# Design review: a minibinder against a Croceitalea response regulator

The target was a two-component response regulator from Croceitalea, possibly a single domain of it.

Target sequence: MKINKVYIIDDDLITQFGIKKLLSRVDPDCEVLQFENGKTALSGILADMEKDALPNVLFLDINMPIMDGWQFLEELVKLPIAQKLLINILTSSIDKYDQMKWKEYKMKSHHIIKYDNKPIYQIDIEQLLSVNIAS

Starting binder sequence: GKWKIIPLGDGMFLAYRYKNNVLNVRIPFEGVDDEALDYFANSYIKYMKSKGIDITKEDIKIVMRPDPEKNMILIRLRLKSEADEDDQ

Structure prediction before any mutation:
């Protein structure tokens, strides 16, 4: 999959800085939009739907104010988006509740939803951005 | 508190921790630029706001302590009003 536009959805600005630096090394020309909660990110999705300019890749934190990551996913999967979005859930949690929620949304949605319970520093960003899913 | 670790690519990463109204960041020397410092300052402002304390960048003291053995630098952000003489 070729990256054109990425959403970083995380209320932690240091995490946003790190992911932005990772992206700049892998694909310096991709457009990056940053959101600090699910509500503003959802508004971004709605606006980009209208422009036919949806992101290819989302980095989604779960624990956020106003609208958390699970609430954001619930709203996202209701939207009539034909293309598959690659959604990377970023968490260092091994919480069974979060794993169960991930499996629930993976089953409910045609989007590609990845969840890795490994610490973030062990995640290979290039693998997260390169999805070779045969249609 | 616990240190969080964020990858920066090419095997590099930063570590950061909020504790006692202080943001500590350990980062490779090459990862420090004006953009990085701006993110750290804004993160600190957000952290203090979550504790009910509204500040601006002018209220922040930034102290940098090199660790050349590990090719890292410790960056400490705290309130100027709370800074002790030994933060350097």
């Amino acid at each position: 999959m070729k990256i054109n536009k990425v959403y970083i959805i995380d209320d932690d600005l240091i995490t946003q800085f790190g992911i932005k630096k990772l992206l700049s090394r892998v694909d310096p020309d991709c457009e990056v939009l940053q959101f600090e909660n699910g509500k503003t990110a959802l508004s971004g999705i709605l606006a980009d739907m209208e422009k036919d300019a949806l992101p290819n890749v989302l980095f989604l934190d779960i624990n956020m104010p106003i609208m958390d990551g699970w609430q954001f996913l619930e709203e996202l999967v209701k939207l009539p988006i034909a293309q598959k979005l690659l959604i990377n859930i970023l968490t260092s949690s091994i919480d069974k509740y979060d794993q169960m929620k991930w499996k629930e949304y993976k089953m409910k949605s045609h989007h590609i939803i990845k969840y890795d319970n490994k610490p973030i520093y062990q995640i290979d960003i290039e693998q997260l951005l390169s999805v070779n899913i045969a249609s | 508190g616990k240190w969080k670790i964020i990858p920066l690519g090419d095997g590099m990463f930063l570590a950061y921790r909020y504790k006692n109204n202080v943001l500590n960041v350990r980062i490779p020397f090459e990862g420090v630029d004006d953009e990085a410092l701006d993110y750290f300052a804004n993160s600190y402002i957000k952290y203090m706001k979550s504790k009910g304390i509204d500040i601006t960048k002018e209220d922040i003291k930034i102290v940098m302590r090199p660790d050349p053995e590990k090719n890292m630098i410790l960056i400490r952000l705290r309130l100027k009003s709370e800074a002790d003489e030994d933060d350097q």

Every complex described here was modelled, and every binding outcome is a prediction rather than a measurement.

## The strands and helix facing target Ile14 and Phe17

The first variant, p.Tyr16His, left predicted affinity about level with the starting design, which remained the incumbent. On the binder's second strand, histidine preserved tyrosine's hydrogen bond to target Asp12 and its contact with Ile14, which may explain the tolerance. Elsewhere, binder Lys4 gained contacts with target Asp10 and Thr15, while binder Glu35 lost its salt bridge to target Lys20.

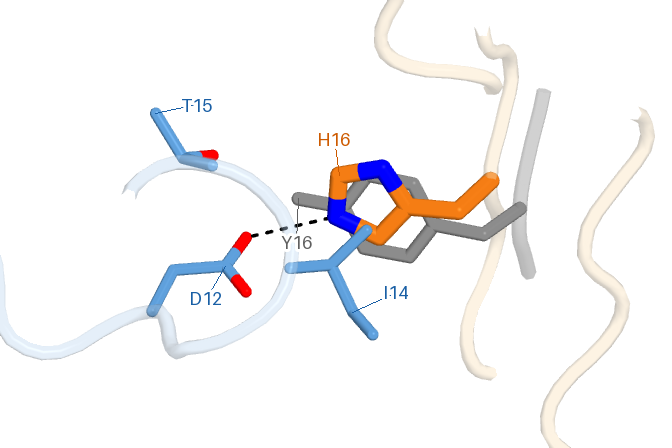
The p.Tyr16His swap, with the old side chain in gray, the new one in orange, and target Asp12, Ile14 and Thr15 in blue. Dashes in these pictures mark polar contacts in a single prediction; the discussion ignores those that don't recur across predictions.

With p.Lys4Asn + p.Asn42Leu, predicted binding was essentially unchanged, and neither swap was kept. Binder Lys4, on the first strand, had only grazed target Asp12, and asparagine found no lasting partner. Helix position 42 stayed at the fringe of target Leu13.

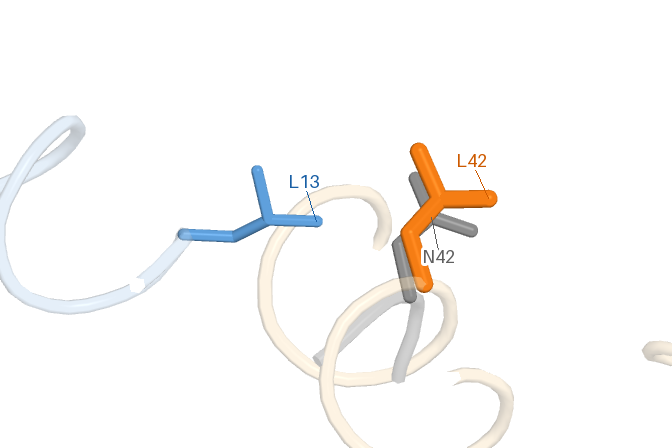
The p.Asn42Leu swap beside target Leu13.

The modelled interaction held steady with p.Leu8Phe, so the incumbent stayed. The larger first-strand side chain still lay against target Lys21 and also reached Gly18, while binder Lys4 gained a salt bridge to target Asp12. These additions brought no evident benefit.

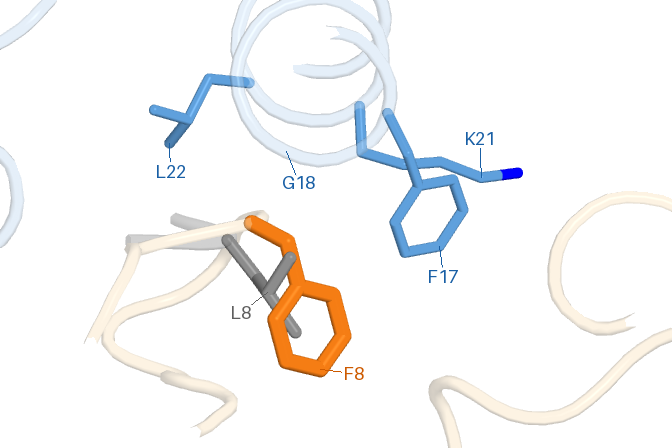
The p.Leu8Phe swap with target Phe17, Gly18, Lys21 and Leu22.

On the binder's helix, p.Tyr39Trp made little difference to predicted affinity and was set aside. Tryptophan retained target Leu13 and Phe17 and added Gln16, but gave up the hydrogen bond to Gln34. Binder Asp33 and Glu35 each lost a salt bridge, while binder Tyr18 gained a hydrogen bond to target Asp12, so gains and losses may have balanced.

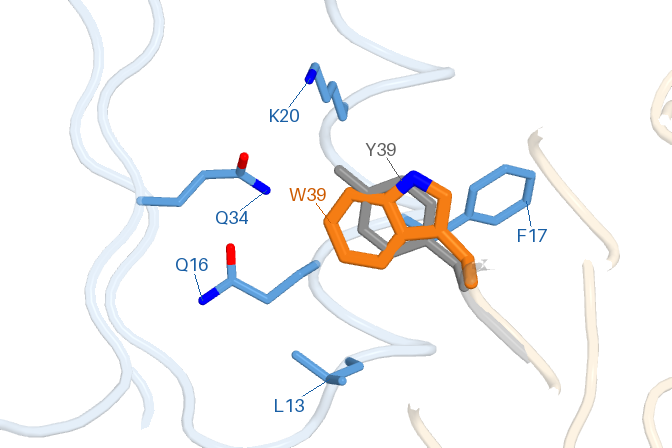
The p.Tyr39Trp swap with target Leu13, Gln16, Phe17, Lys20 and Gln34, the old binder overlaid on the new pose.

## The first strand and positions outside the contact surface

Predicted affinity rose with p.Ile6Val + p.Pro7Leu, and this variant became the incumbent. Binder Ile6 had touched target Thr15 and Gly18, whereas valine touched Ile14 and Thr15. Leucine kept proline's partners, target Ile120 and Tyr121. It may have suited a strand better than proline, but this variant alone could not divide the credit.

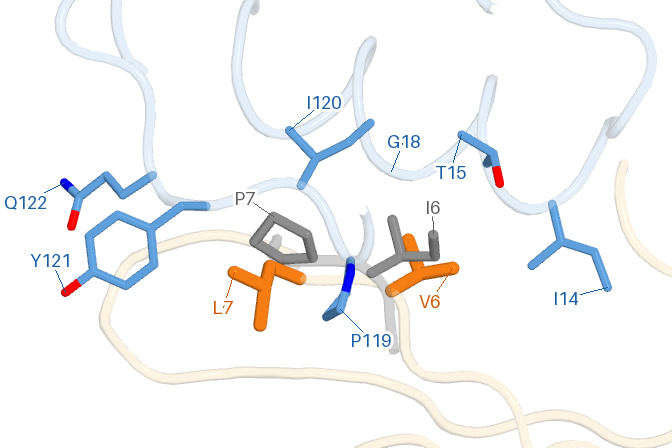
The p.Ile6Val + p.Pro7Leu swaps with target Ile14, Thr15, Gly18, Pro119, Ile120, Tyr121 and Gln122.

Next, p.Asn71Gly was predicted to boost binding and was carried forward. Neither residue at this fifth-strand position had a persistent contact with the target, so the contacts did not explain the gain.

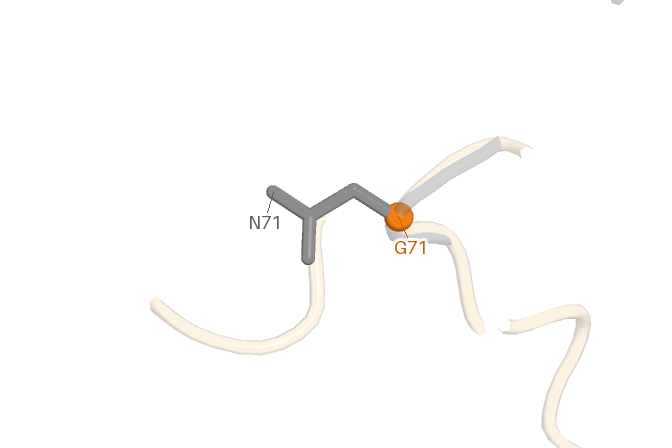
The p.Asn71Gly swap, the old binder overlaid on the new pose, with no target residue near enough to draw.

The modelled interaction got stronger with p.Lys19Glu, which joined the incumbent. This second-strand position lacked a stable target partner both before and after. Reversing its charge might have altered the binder's fold or long-range electrostatics, but that was conjecture.

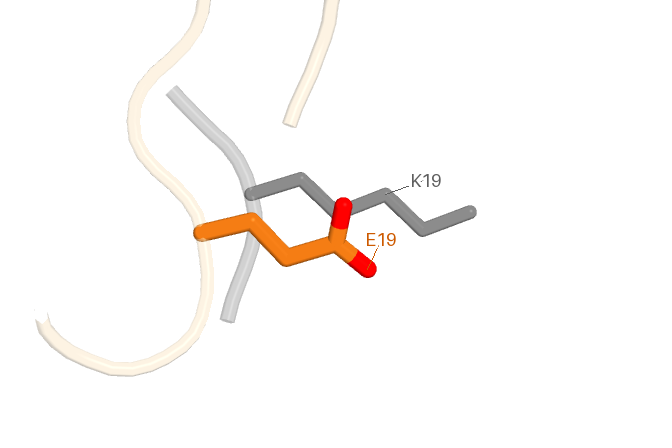
The p.Lys19Glu swap, with no target residue within drawing range.

Restoring proline with p.Leu7Pro decreased predicted affinity, and leucine was retained. In the incumbent, binder Leu7 rested against target Pro119 and Tyr121. Proline reached only Pro119, and neighbouring binder Val6 lost target Ile14. This reversal isolated a contribution from Leu7, plausibly through its reach or its freer backbone.

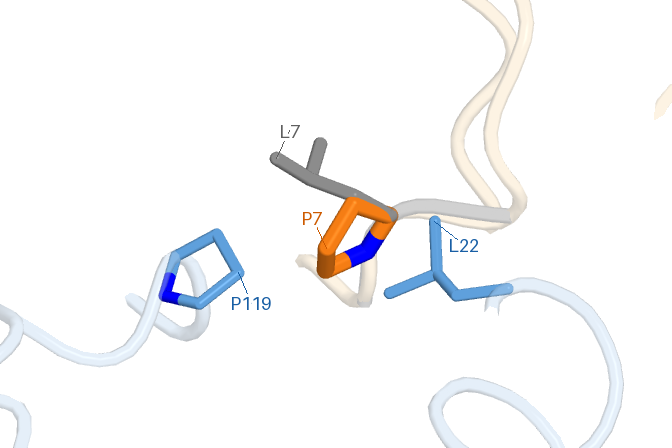
The p.Leu7Pro swap with target Leu22 and Pro119, the old binder superimposed on the new pose.

## The charged sites at target Lys20, Lys21 and Asp12

The helix swap p.Glu35Met was predicted to diminish binding and was dropped. Glutamate had formed salt bridges with target Lys20 and Lys21, whereas methionine leaned on Phe17. Binder Asp10 also lost its packing against target Arg25. A new nonpolar contact apparently could not replace the charge pairing.

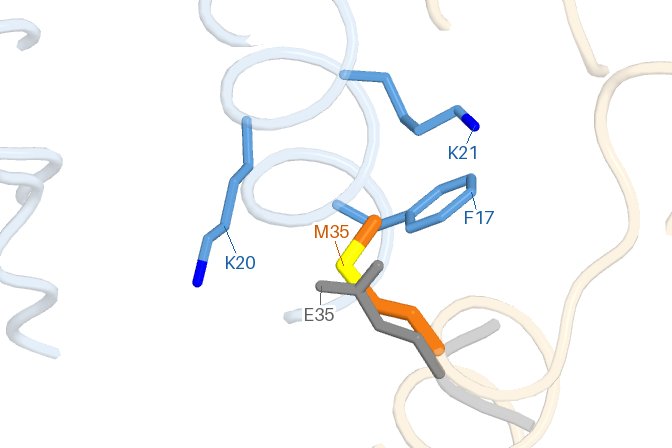
The p.Glu35Met swap with target Phe17, Lys20 and Lys21.

Predicted binding was weaker with p.Tyr16Asn, so tyrosine stayed. Asparagine still touched target Ile14 but made no hydrogen bond to Asp12, probably because it was too short. Binder Leu7 lost target Pro119 and binder Asp10 lost its backbone hydrogen bond to target Gln122, although binder Lys4 gained a salt bridge to target Asp12.

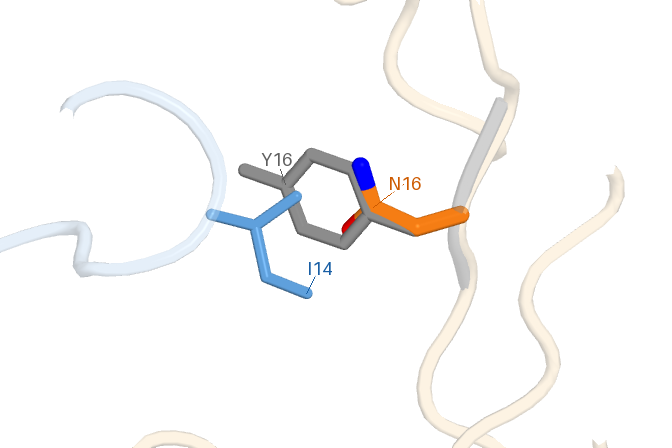
The p.Tyr16Asn swap beside target Ile14, the old binder overlaid on the new pose.

At the same position, p.Tyr16Phe made predicted affinity fall sharply and was rejected. The ring contacted target Asp12 and Ile14 but had no hydroxyl to donate a hydrogen bond. The binder shifted, losing its Val6 contact with target Ile14 and its backbone bond to target Gln122. Together, the histidine, asparagine and phenylalanine variants suggested that this position needed a donor able to reach Asp12.

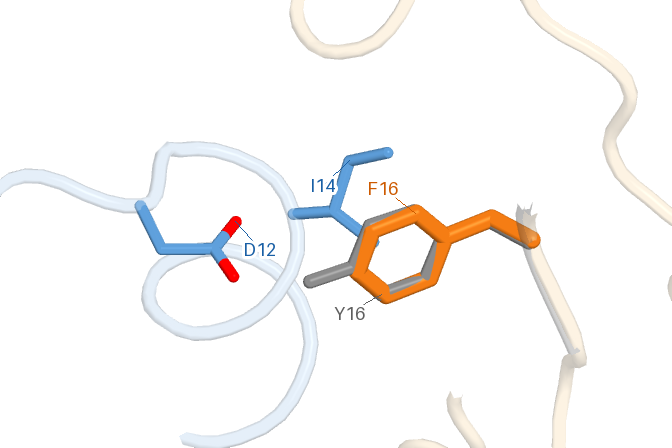
The p.Tyr16Phe swap with target Asp12 and Ile14, the old binder superimposed on the new pose.

## The nonpolar patch and its rim

Predicted affinity decreased with p.Val6Ile, leaving valine in place. Isoleucine touched target Thr15 and Gly18 as well as Ile14. However, binder Leu8 lost target Phe17, and binder Asp10 lost both its packing against target Arg25 and its backbone bond to Gln122. The extra bulk may have displaced the strand. This reversal indicated that Val6 also contributed in its own right.

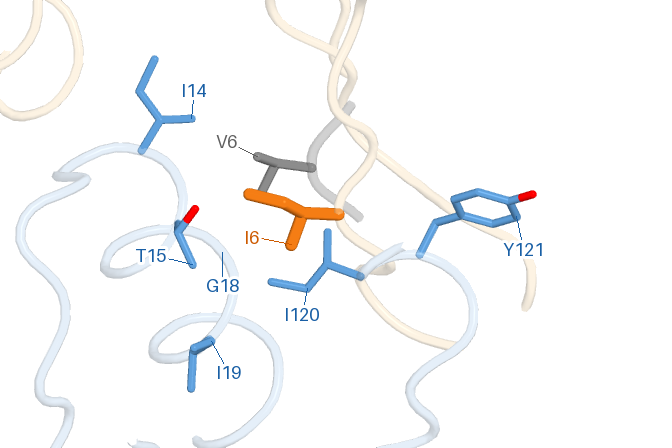
The p.Val6Ile swap with target Ile14, Thr15, Gly18, Ile19, Ile120 and Tyr121.

The modelled interaction got much weaker with p.Leu7Trp + p.Lys46Pro, and both swaps were discarded. Tryptophan kept target Tyr121 but lost Pro119. Binder Lys46 had hydrogen-bonded to the backbone of target Asp11 and formed a salt bridge with Glu36. Proline did neither and could also have distorted the helix, though the two swaps' effects were not separated.

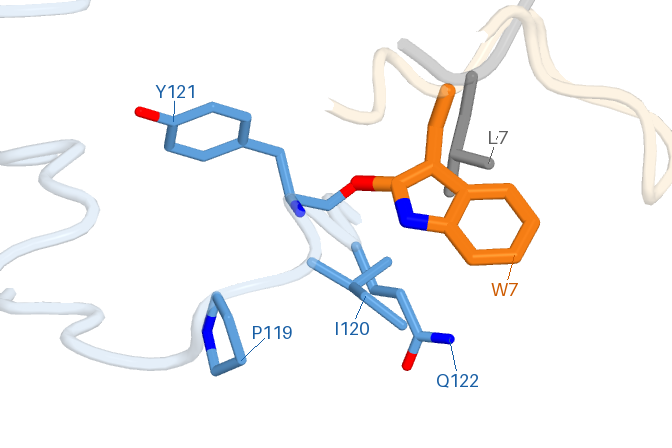
The p.Leu7Trp swap with target Pro119, Ile120, Tyr121 and Gln122.

For p.Tyr39Phe, predicted affinity fell steeply, and the incumbent stood. Phenylalanine contacted target Leu13, Gln16, Phe17 and Lys20 but lost the hydrogen bond to Gln34, and binder Val6 parted from target Ile14. The missing bond was at most a partial explanation, because tryptophan had lost it without penalty in the starting design.

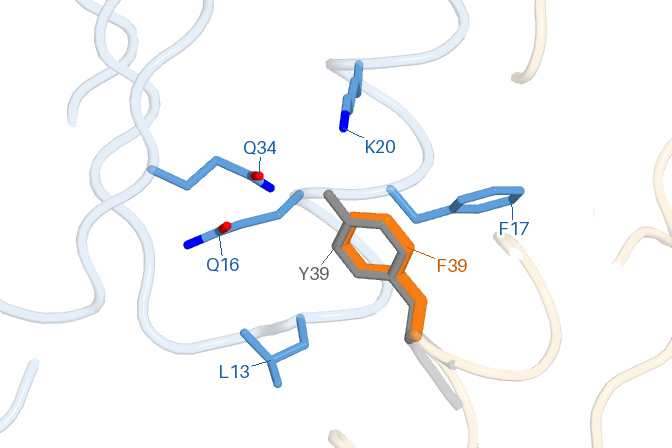
The p.Tyr39Phe swap with target Leu13, Gln16, Phe17, Lys20 and Gln34.

On the third strand, p.Leu23Phe left predicted binding about the same and was not adopted. Both side chains sat against target Ile14, suggesting room for a larger nonpolar group but no reward for one.

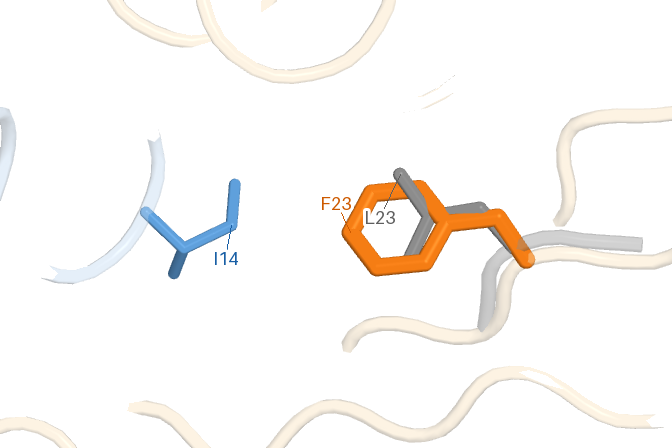
The p.Leu23Phe swap beside target Ile14.

## Around target Arg25 and Phe17

The pair p.Asp10Leu + p.Phe40Val was predicted to diminish binding greatly and was not kept. In the binder's loop, leucine still touched target Arg25, but the salt bridge and the backbone bond to Gln122 disappeared. On the helix, valine lost phenylalanine's contacts with target Ile14 and Phe17. Either loss, or both, could have been responsible.

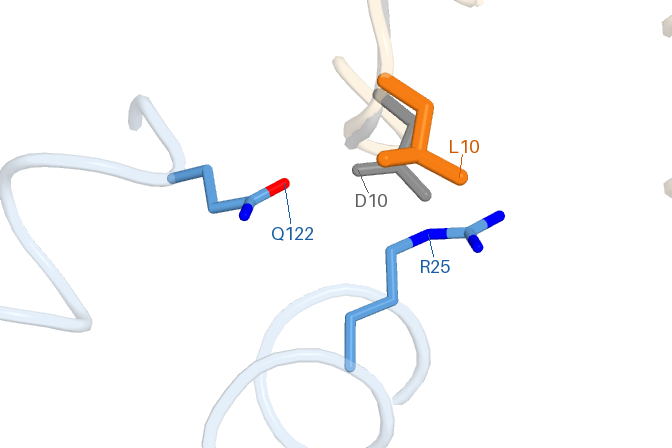
The p.Asp10Leu swap with target Arg25 and Gln122.

Predicted binding was far weaker with p.Gly9Tyr + p.Leu14Met, so the incumbent remained. Binder Gly9 had skimmed target Leu22, Arg25 and Gln122, whereas tyrosine rested on Arg25. Methionine kept leucine's contacts with target Ile14 and Phe17. Binder Leu7 lost target Pro119, and binder Leu8 lost its backbone hydrogen bond to target Arg25. Crowding at position 9 was plausible, but neither swap was tested alone.

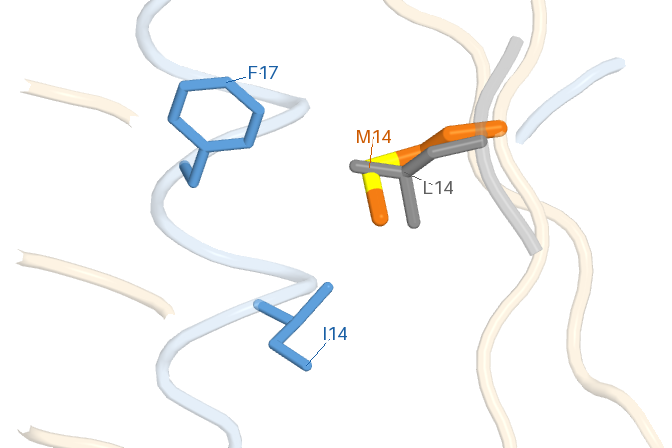
The p.Leu14Met swap with target Ile14 and Phe17.

## The whole interface

The best design carried p.Ile6Val + p.Pro7Leu + p.Lys19Glu + p.Asn71Gly. Its predicted binding was far stronger than that of the starting design, and its interface was modelled with confidence.

Final binder sequence: GKWKIVLLGDGMFLAYRYENNVLNVRIPFEGVDDEALDYFANSYIKYMKSKGIDITKEDIKIVMRPDPEKGMILIRLRLKSEADEDDQ

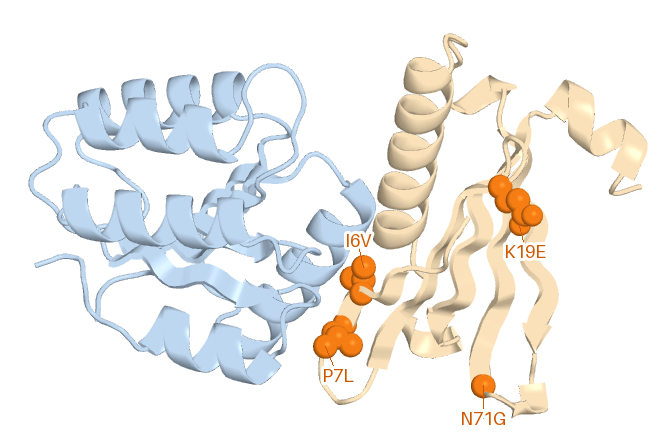
The final complex, with the target in pale blue, the binder in pale orange, and side chains that differ from the start as orange spheres.

The predictions favored a nonpolar cover over target Ile14 and Phe17, supplied by binder Val6, Leu8, Leu14, Leu23, Ala36 and Phe40. Valine was preferred to isoleucine at position 6, and leucine to proline at position 7, facing target Pro119 and Tyr121. Phenylalanine was tolerated at positions 8 and 23 without gain. Binder Glu19 and Gly71 helped for reasons the contacts did not reveal.

Around that patch, the models favored well-placed polar groups on the binder: a ring at position 16 that could donate a hydrogen bond to target Asp12, an acid at 35 for target Lys20 and Lys21, and tyrosine, or possibly tryptophan, at 39. The best design also paired binder Asp10, Asp33 and Lys46 with target Arg25, Lys21 and Glu36, respectively. The predictions argued against phenylalanine at binder positions 16 and 39, a short donor at 16, and a nonpolar replacement at 35. On the less certain evidence of paired swaps, they also discouraged bulk at 7 or 9, methionine at 14, loss of charge at 10, a small side chain at 40, and proline at 46.